The target is a phage tail protein from Gammaproteobacteria, possibly just one domain of it.

Target sequence: MAKVTELKKPIKRGEKEITSINFQEPNSGSLRGLELMAIMRMDVTQVRKLVPRISDITEAEFDTLCPADLASVCADVVGFFME

Starting nanobody, numbered sequentially along the chain: QVQLQESGGGLVQAGGSLRLSCAASAAISSFIAVGWYRQAPGKERAAAAAAFSNGLTYAADSVKGRFTISRDNAKNTVYLQMNSLKPEDTAVYYCAAIADSGSLKRYWGQGTQVTVSS

This is the structural model for those sequences.
């Protein structure tokens, strides 16, 4: 299962702009070493570690998200646990 | 045990609106998430929208912009405002609550039918 998060402020990657993030469903491997309830509470440090494991976005690129996009990313990532 | 009771379902014409309610027997602030799932004919039950304990909300791509989830903690009630309804939104809608614990235990309502006619 995948989720697409549209960005209000695109991520710059050299000459390119990334306008959306494609997340893959997490599994026990991608969650290894992370705290499940911290993810569920949208702890930014934990989400920052998870995002590169389930998308092509790096931690450095994650660090450029505006507050509105950070909120969207967190909600969409936690949305995988709603199933 | 937590009990969830849905109401507000019914028959509505395409383009119309409905508001679903879910009354909980326990404080909804005690759950990590409360939300709405739907099961369309011939399909698996899928999450439609959720409200998280931190105040953020989630909506599936198919309902984004049309469905708004909200909660009234004083009434232990979660609402789903459904606007611009389409025949594809026809489904049984279930309220669900997710425990704030490592098990992520889910409590389910019994469902309410929403039928959108063209």
């Amino acid at each position: 299962m995948a989720k697409v998060t549209e960005l209000k402020k695109p991520i710059k990657r050299g000459e390119k702009e990334i306008t959306s993030i494609n997340f893959q469903e997490p599994n026990s491997g991608s969650l290894r070493g992370l705290e499940l309830m911290a993810i569920m509470r949208m702890d930014v440090t934990q989400v920052r570690k998870l995002v590169p494991r389930i998308s092509d976005i790096t931690e450095a690129e994650f660090d450029t998200l505006c507050p509105a996009d950070l909120a969207s990313v967190c909600a969409d990532v936690v949305g995988f646990f709603m199933e | 045990q937590v009990q969830l009771q849905e109401s507000g379902g019914g028959l509505v014409q395409a383009g119309g609106s409905l508001r679903l309610s879910c009354a909980a027997s326990a404080a909804i602030s005690s759950f990590i998430a409360v939300g709405w799932y739907r099961q369309a004919p011939g399909k698996e039950r899928a999450a439609a929208a959720a409200a998280f304990s931190n105040g953020l909300t989630y909506a599936a791509d198919s309902v984004k912009g049309r469905f708004t989830i909200s909660r009234d903690n004083a009434k232990n009630t979660v609402y789903l405002q459904m606007n611009s309804l389409k025949p594809e939104d026809t489904a049984v809608y279930y309220c669900a609550a997710i425990a704030d614990s490592g098990s992520l235990k889910r409590y389910w309502g019994q469902g309410t039918q929403v039928t959108v006619s063209s």

Nothing here was measured in a lab: every structure and every outcome is a computer prediction.

## Mutant 1: L56V

Introduced into the binder, L56V improves the predicted affinity. This CDR2 side chain stays against the target's M42 but trades target A71 for A75, while binder A50 loses contact with target M82. The shorter, branched valine may sit more comfortably against the helix. This mutant becomes the baseline, the design that the next edit builds on.

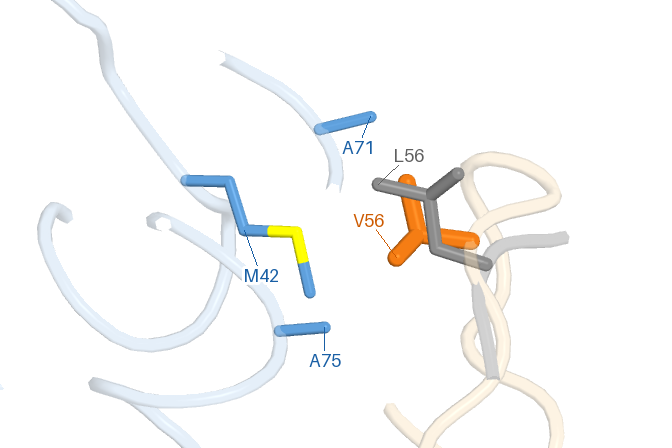
L56V beside target M42, A71 and A75, with the old side chain gray, the new one orange and target residues blue. In every panel, a dashed line is a polar contact in that particular model; the text counts only contacts that most of the models share.

## Mutant 2: I32P and N54H

In the I32P and N54H mutant, the modelled hold on the target is much weaker. Proline in CDR1 keeps the isoleucine's contacts with target M40 and R41 and adds M37, while H54 in CDR2 remains peripheral. Binder K64 loses its salt bridge to target D76, but other contacts appear, so the interface hardly explains the drop. Proline may strain the loop, though neither edit is isolated. Both are discarded.

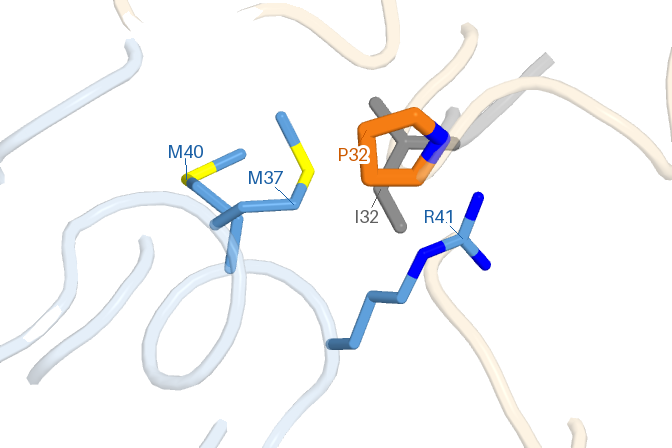
I32P with target M37, M40 and R41.

## Mutant 3: Y58Q and S101D

The mutant carrying Y58Q and S101D shows better predicted binding. In CDR2, tyrosine lay across target A75, G79 and M82; glutamine instead hydrogen-bonds to target D76. The binder resettles, bringing its F52 onto target A75 and G79 but giving up a few contacts, including the K64 salt bridge. D101 in CDR3 has no lasting partner, which suggests that position 58 matters more, without proving it. Both edits enter the baseline.

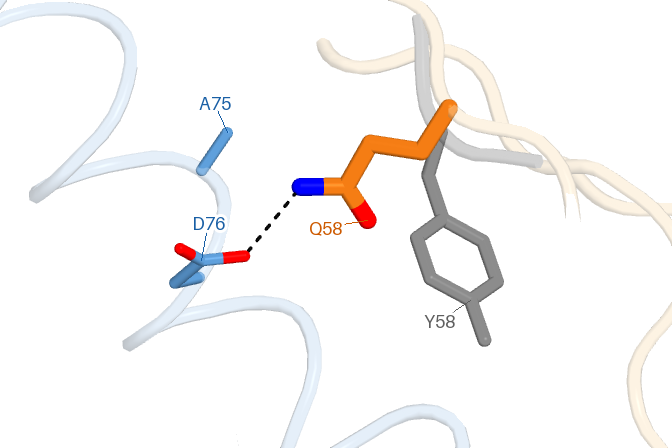
Y58Q near target A75 and D76, with the old binder laid onto the new pose.

## Mutant 4: A33L and V34A

Swapped into the baseline, A33L and V34A impair predicted binding. In CDR1, leucine meets target M82 as alanine did, and position 34 loses its faint contact with that methionine. In CDR3, I98 comes off target M82 and R106 loses a hydrogen bond to the target's E83 backbone. Leucine may crowd the site, or losing valine may loosen the fold. Neither is kept.

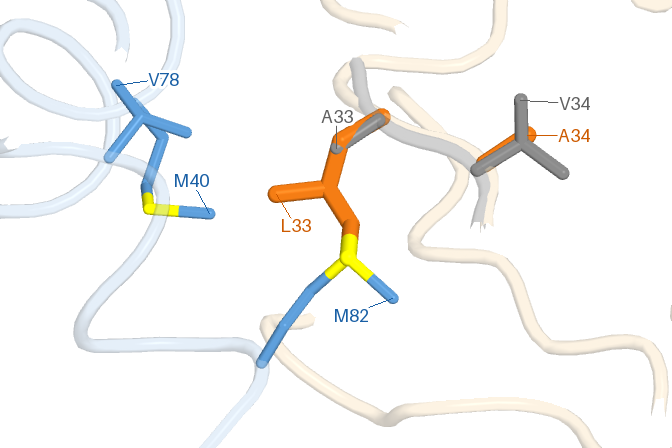
A33L and V34A with target M40, V78 and M82.

## Mutant 5: Q58M and G102S

Q58M with G102S is likely a setback. Methionine rests on target G79 but cannot replace glutamine's hydrogen bond to D76, and S102 in CDR3 only grazes target L36 and M37. The binder moves, gaining a salt bridge from its D61 to target K3 while its F52 slips off target A75 and G79. Either edit could be responsible, and the baseline stands.

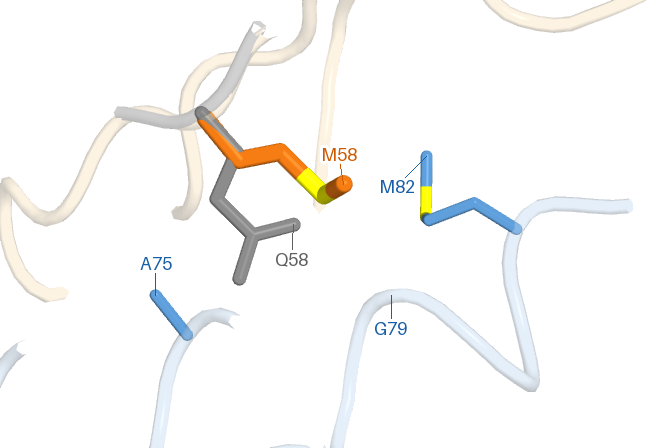
Q58M near target A75, G79 and M82, with the old binder laid onto the new pose.

## Mutant 6: S103T

Once S103T is made, the binder is expected to grip about as tightly as the baseline does. This CDR3 serine only brushes target M37, and threonine makes no persistent contact, so the extra methyl probably has little to act on. Serine stays.

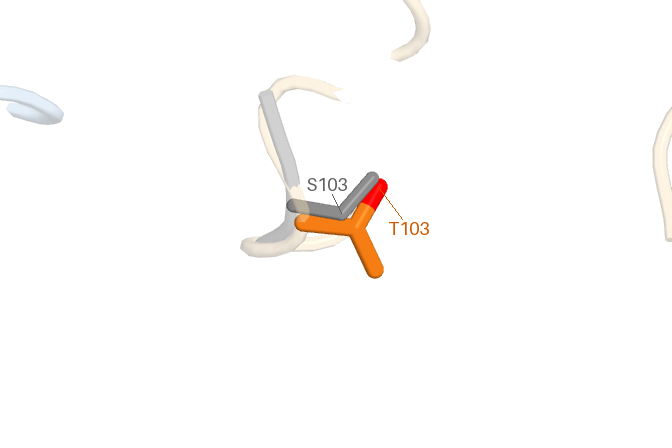
S103T, with no target residue close enough to be drawn.

## Mutant 7: F52L and D100L

Together, F52L and D100L severely compromise the predicted affinity. No reliable complex emerges, so only the old contacts can guide us. F52 in CDR2 covered target M42, A75, V78 and G79, and D100 in CDR3 formed a salt bridge with target R41. Leucine offers less surface than the ring and none of the aspartate's charge, so two anchors may be lost at once. Both edits are dropped.

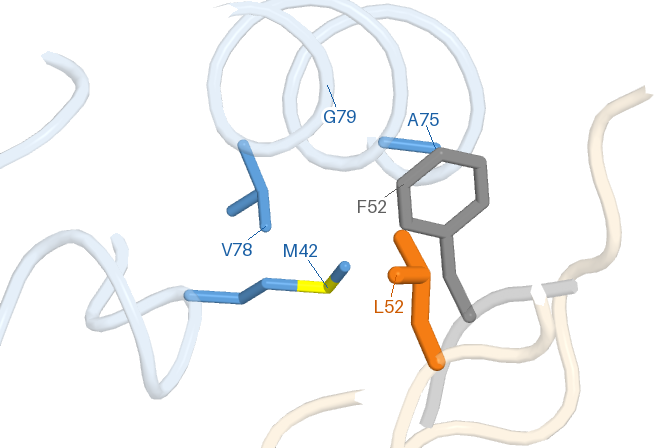
F52L with target M42, A75, V78 and G79.

## Mutant 8: I32T

In the I32T mutant, the computed hold on the target is weaker. Threonine keeps the contact with target M40, hydrogen-bonds to its backbone and reaches target V78, while binder L104 trades target M37 for F81. The contacts alone look no poorer. Perhaps burying a hydroxyl in this greasy patch costs more than the hydrogen bond repays. The baseline keeps isoleucine.

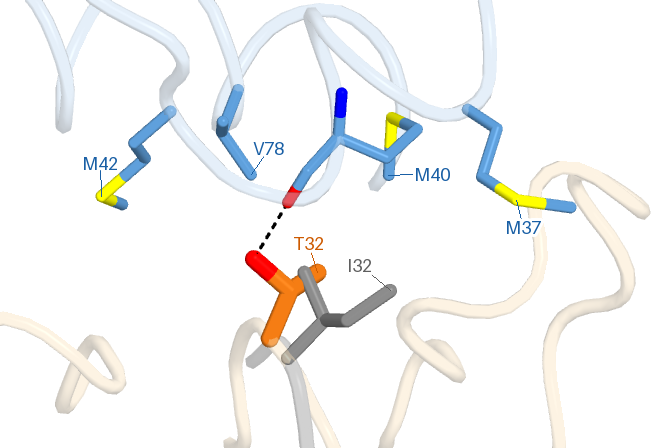
I32T with target M37, M40, M42 and V78.

## Mutant 9: G35D and G102Y

The G35D and G102Y mutant shows far poorer predicted binding, with no dependable placement on the target. Both glycines made only glancing contacts, G35 in CDR1 with target M82 and G102 with target M37. A charge beside the methionine or a bulky ring in the CDR3 loop could each be disruptive, and this pair cannot separate them. Neither goes forward.

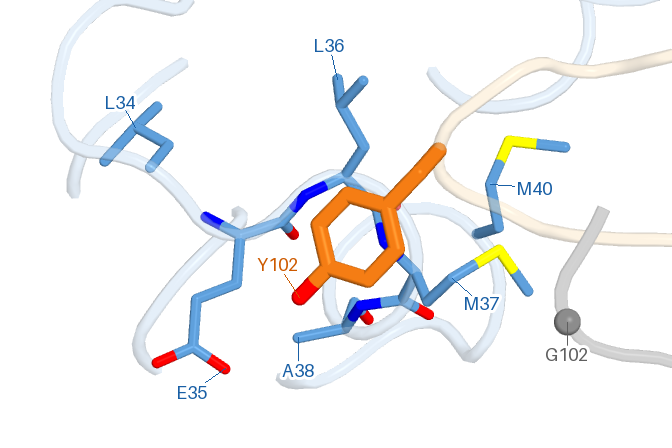
G102Y near target L34 through A38 and M40, with the mutant laid onto the earlier design's pose.

## Mutant 10: G102A

Swapped in alone, G102A impairs modelled binding. Alanine skims target M37 just as glycine did, so the contacts offer no explanation. When a single methyl hurts, I suspect the loop needs a backbone shape that glycine adopts most easily. Glycine stays.

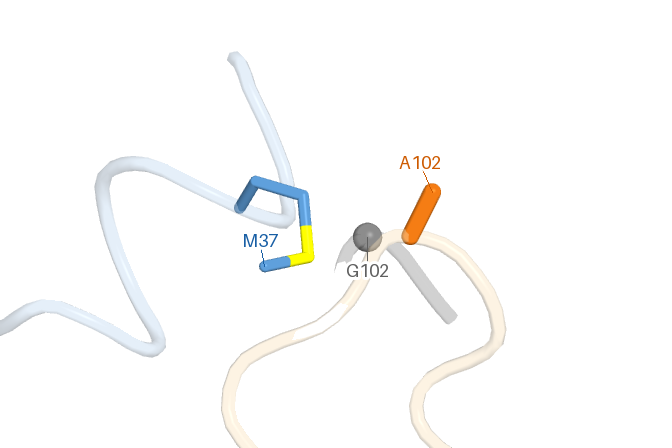
G102A beside target M37.

## Mutant 11: G35P

G35P is likely a step back. Proline makes fuller contact with target M82 than glycine did, but it also removes a backbone NH where CDR1 runs into a β-strand. The cost may lie in the nanobody's own fold, or in crowding the methionine. The baseline is unchanged.

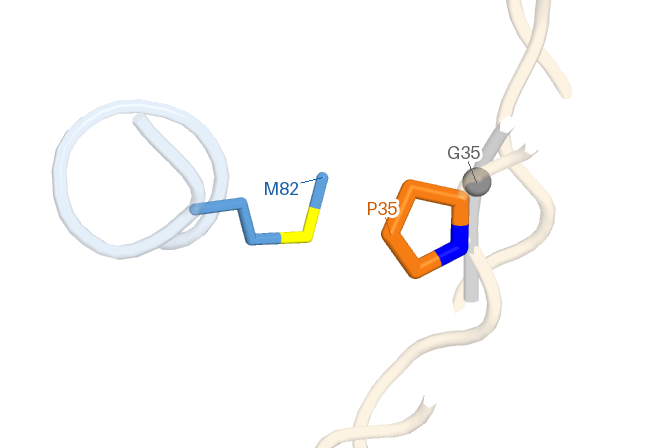
G35P beside target M82.

## Mutant 12: V34M and F52S

Once V34M and F52S are made, the binder is predicted to grip far more loosely than the baseline, and its position becomes uncertain. V34 had little contact with target M82, whereas serine cannot cover the target's M42, A75, V78 and G79 as F52 did. The missing ring is the natural suspect, although a methionine at 34 could also disturb the fold. Both are discarded.

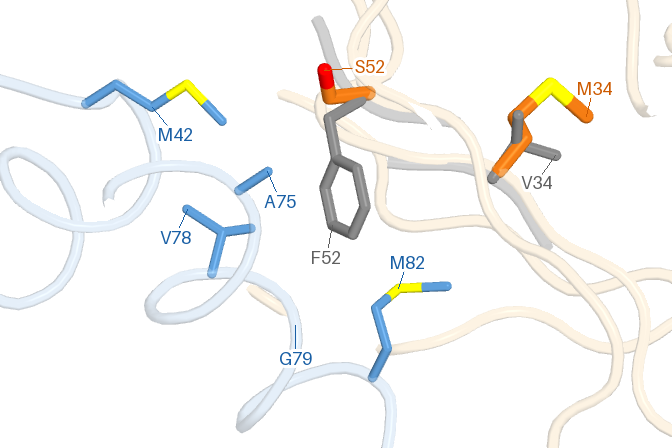
F52S and V34M near target M42, A75, V78, G79 and M82, with the mutant laid onto the earlier design's pose.

## Mutant 13: I32F and R106D

Introducing I32F and R106D sharply lowers the predicted affinity and leaves no trustworthy complex. I32 lay against target M40, where a ring may be too large. R106 lay along target M82 and E83 and hydrogen-bonded to their backbone. Aspartate cannot donate those bonds, and would put negative charge near the acidic end of the target chain. The blame cannot be divided, and neither edit is kept.

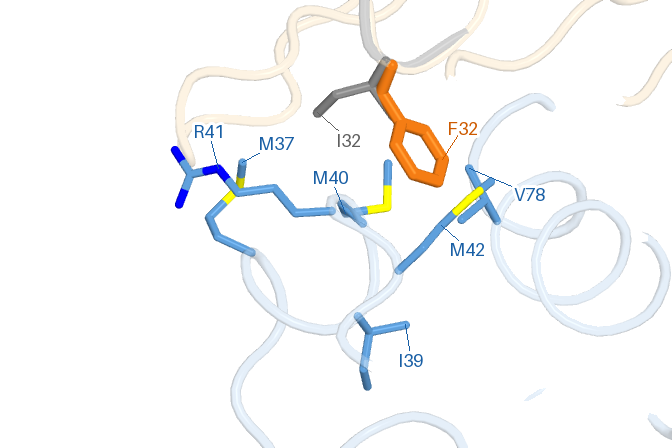
I32F near target M37, I39, M40, R41, M42 and V78, with the mutant laid onto the earlier design's pose.

## Mutant 14: I32L

In the I32L mutant, the predicted hold on the target is stronger. Leucine keeps the contact with target M40 and adds R41. It is the same size as isoleucine and similarly hydrophobic, so the gain probably comes from shape, with the branch one carbon further out. I32L joins the baseline.

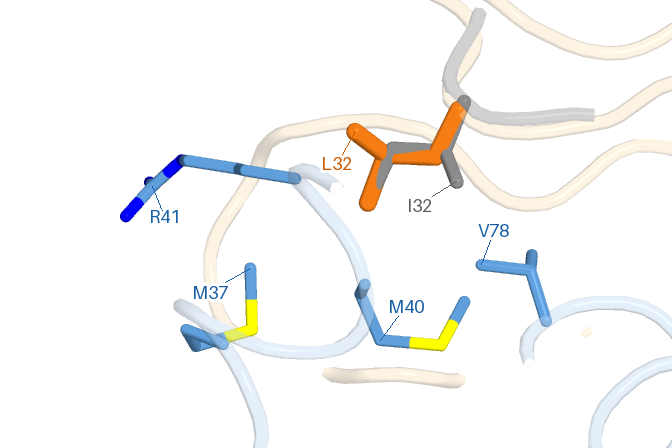
I32L with target M37, M40, R41 and V78.

## Mutant 15: G102Y

The single G102Y mutant shows much poorer computed binding. Tyrosine makes real contact with target M37, which glycine hardly reached, but the binder is displaced. Despite new contacts from CDR2, its Y37 no longer nestles against target M82 and its F52 leaves target A75 and G79. As with alanine, a side chain here seems to interfere with how the loop sits. Glycine remains.

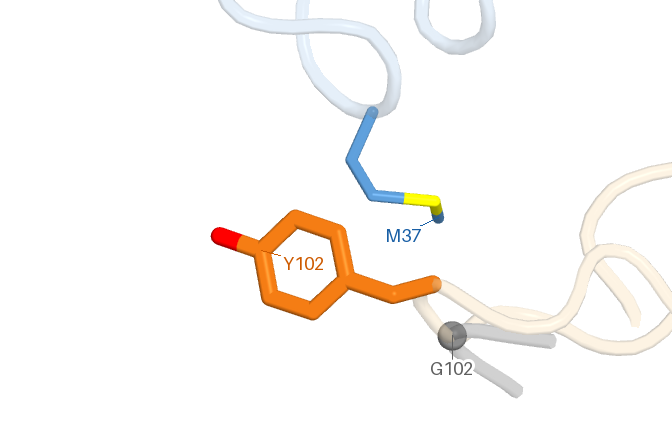
G102Y beside target M37.

## Mutant 16: D100Y

Swapped into the baseline, D100Y greatly impairs predicted binding. The salt bridge to target R41 disappears and the tyrosine lies against target M37 instead. Binder Y37 also loses its side-chain contact with target M82, though F52 gains one. A hydrophobic contact appears to be a poor substitute for this charge pair, and aspartate stays.

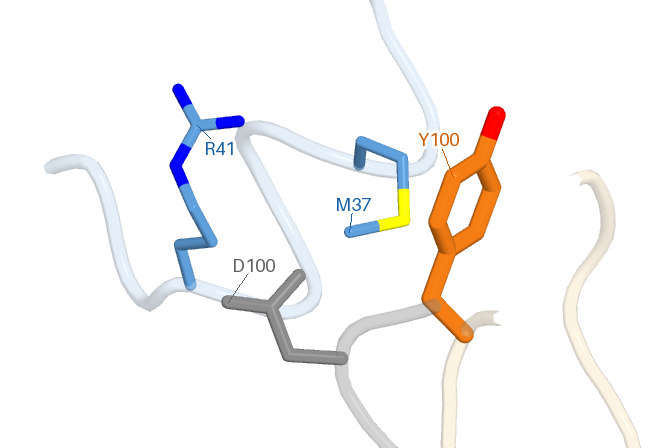
D100Y with target M37 and R41.

## Mutant 17: L32P and D100E

L32P with D100E is likely a major setback. Proline keeps target M40 but loses R41. Glutamate preserves the negative charge, yet forms no salt bridge to target R41 and only brushes M37. The extra methylene may misplace the carboxylate, or proline may reshape the site. With both holds on the arginine gone, neither edit is carried forward.

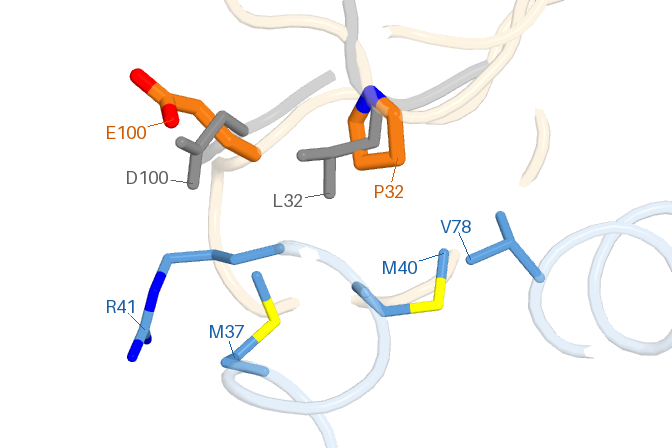
L32P and D100E with target M37, M40, R41 and V78.

## Mutant 18: Q58R and L104I

Once Q58R and L104I are made, the binder is expected to grip more tightly than the baseline does. Arginine turns the hydrogen bond with target D76 into a salt bridge. In CDR3, isoleucine keeps target M40 and exchanges L36 and M37 for F81. Both changes are chemically plausible gains, so neither can take sole credit. Both are kept.

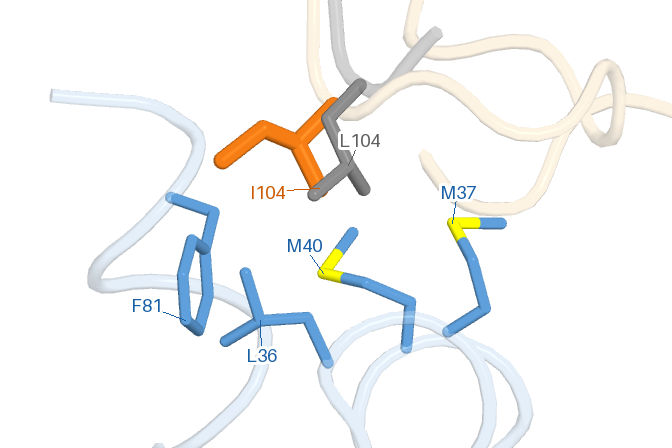
L104I with target L36, M37, M40 and F81.

## The resulting design

Mutant 18 is the best overall, with a confidently modelled interface and much better predicted binding than the start. It carries I32L, L56V, Y58R, S101D and L104I.

Final sequence: QVQLQESGGGLVQAGGSLRLSCAASAAISSFLAVGWYRQAPGKERAAAAAAFSNGVTRAADSVKGRFTISRDNAKNTVYLQMNSLKPEDTAVYYCAAIADDGSIKRYWGQGTQVTVSS

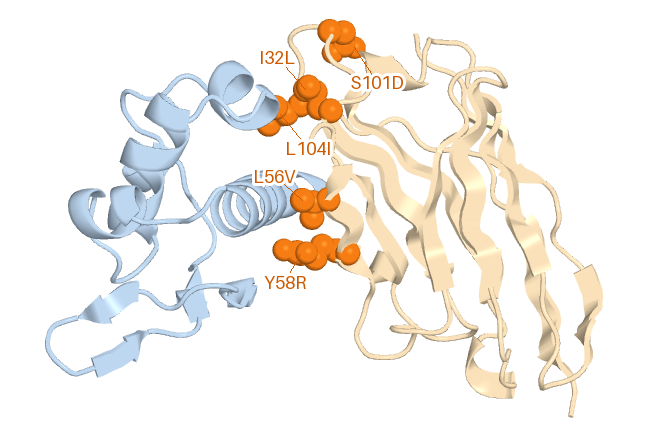
The final complex, target pale blue and binder pale orange, with side chains that differ from the start as orange spheres.

## What this target wants

The predictions favor close-fitting hydrophobic side chains over the target's methionine-rich helical surface. Binder F52 covers target M42, A75, V78 and G79, with V56 beside it on A71 and A75. Binder L32, I98 and I104 meet target M40, and A33, Y37 and I98 surround target M82. At binder position 32, leucine does better than isoleucine, and threonine worse.

Around that patch, the favored polar partners are an aspartate at binder 100 for target R41, an arginine at 58 for target D76, and Y37 and R106 donating hydrogen bonds to the backbone of the target's last residues. The support for R58, I104, F52 and R106 comes from contacts and paired edits, so it is less direct.

The predictions argue against replacing the binder's glycines at 35 and 102 or giving up the D100 salt bridge, and, more tentatively, against proline at 32, a larger residue at 33 or a smaller one at 52. An added contact is no guide by itself here, since several mutants gain one and still fare worse.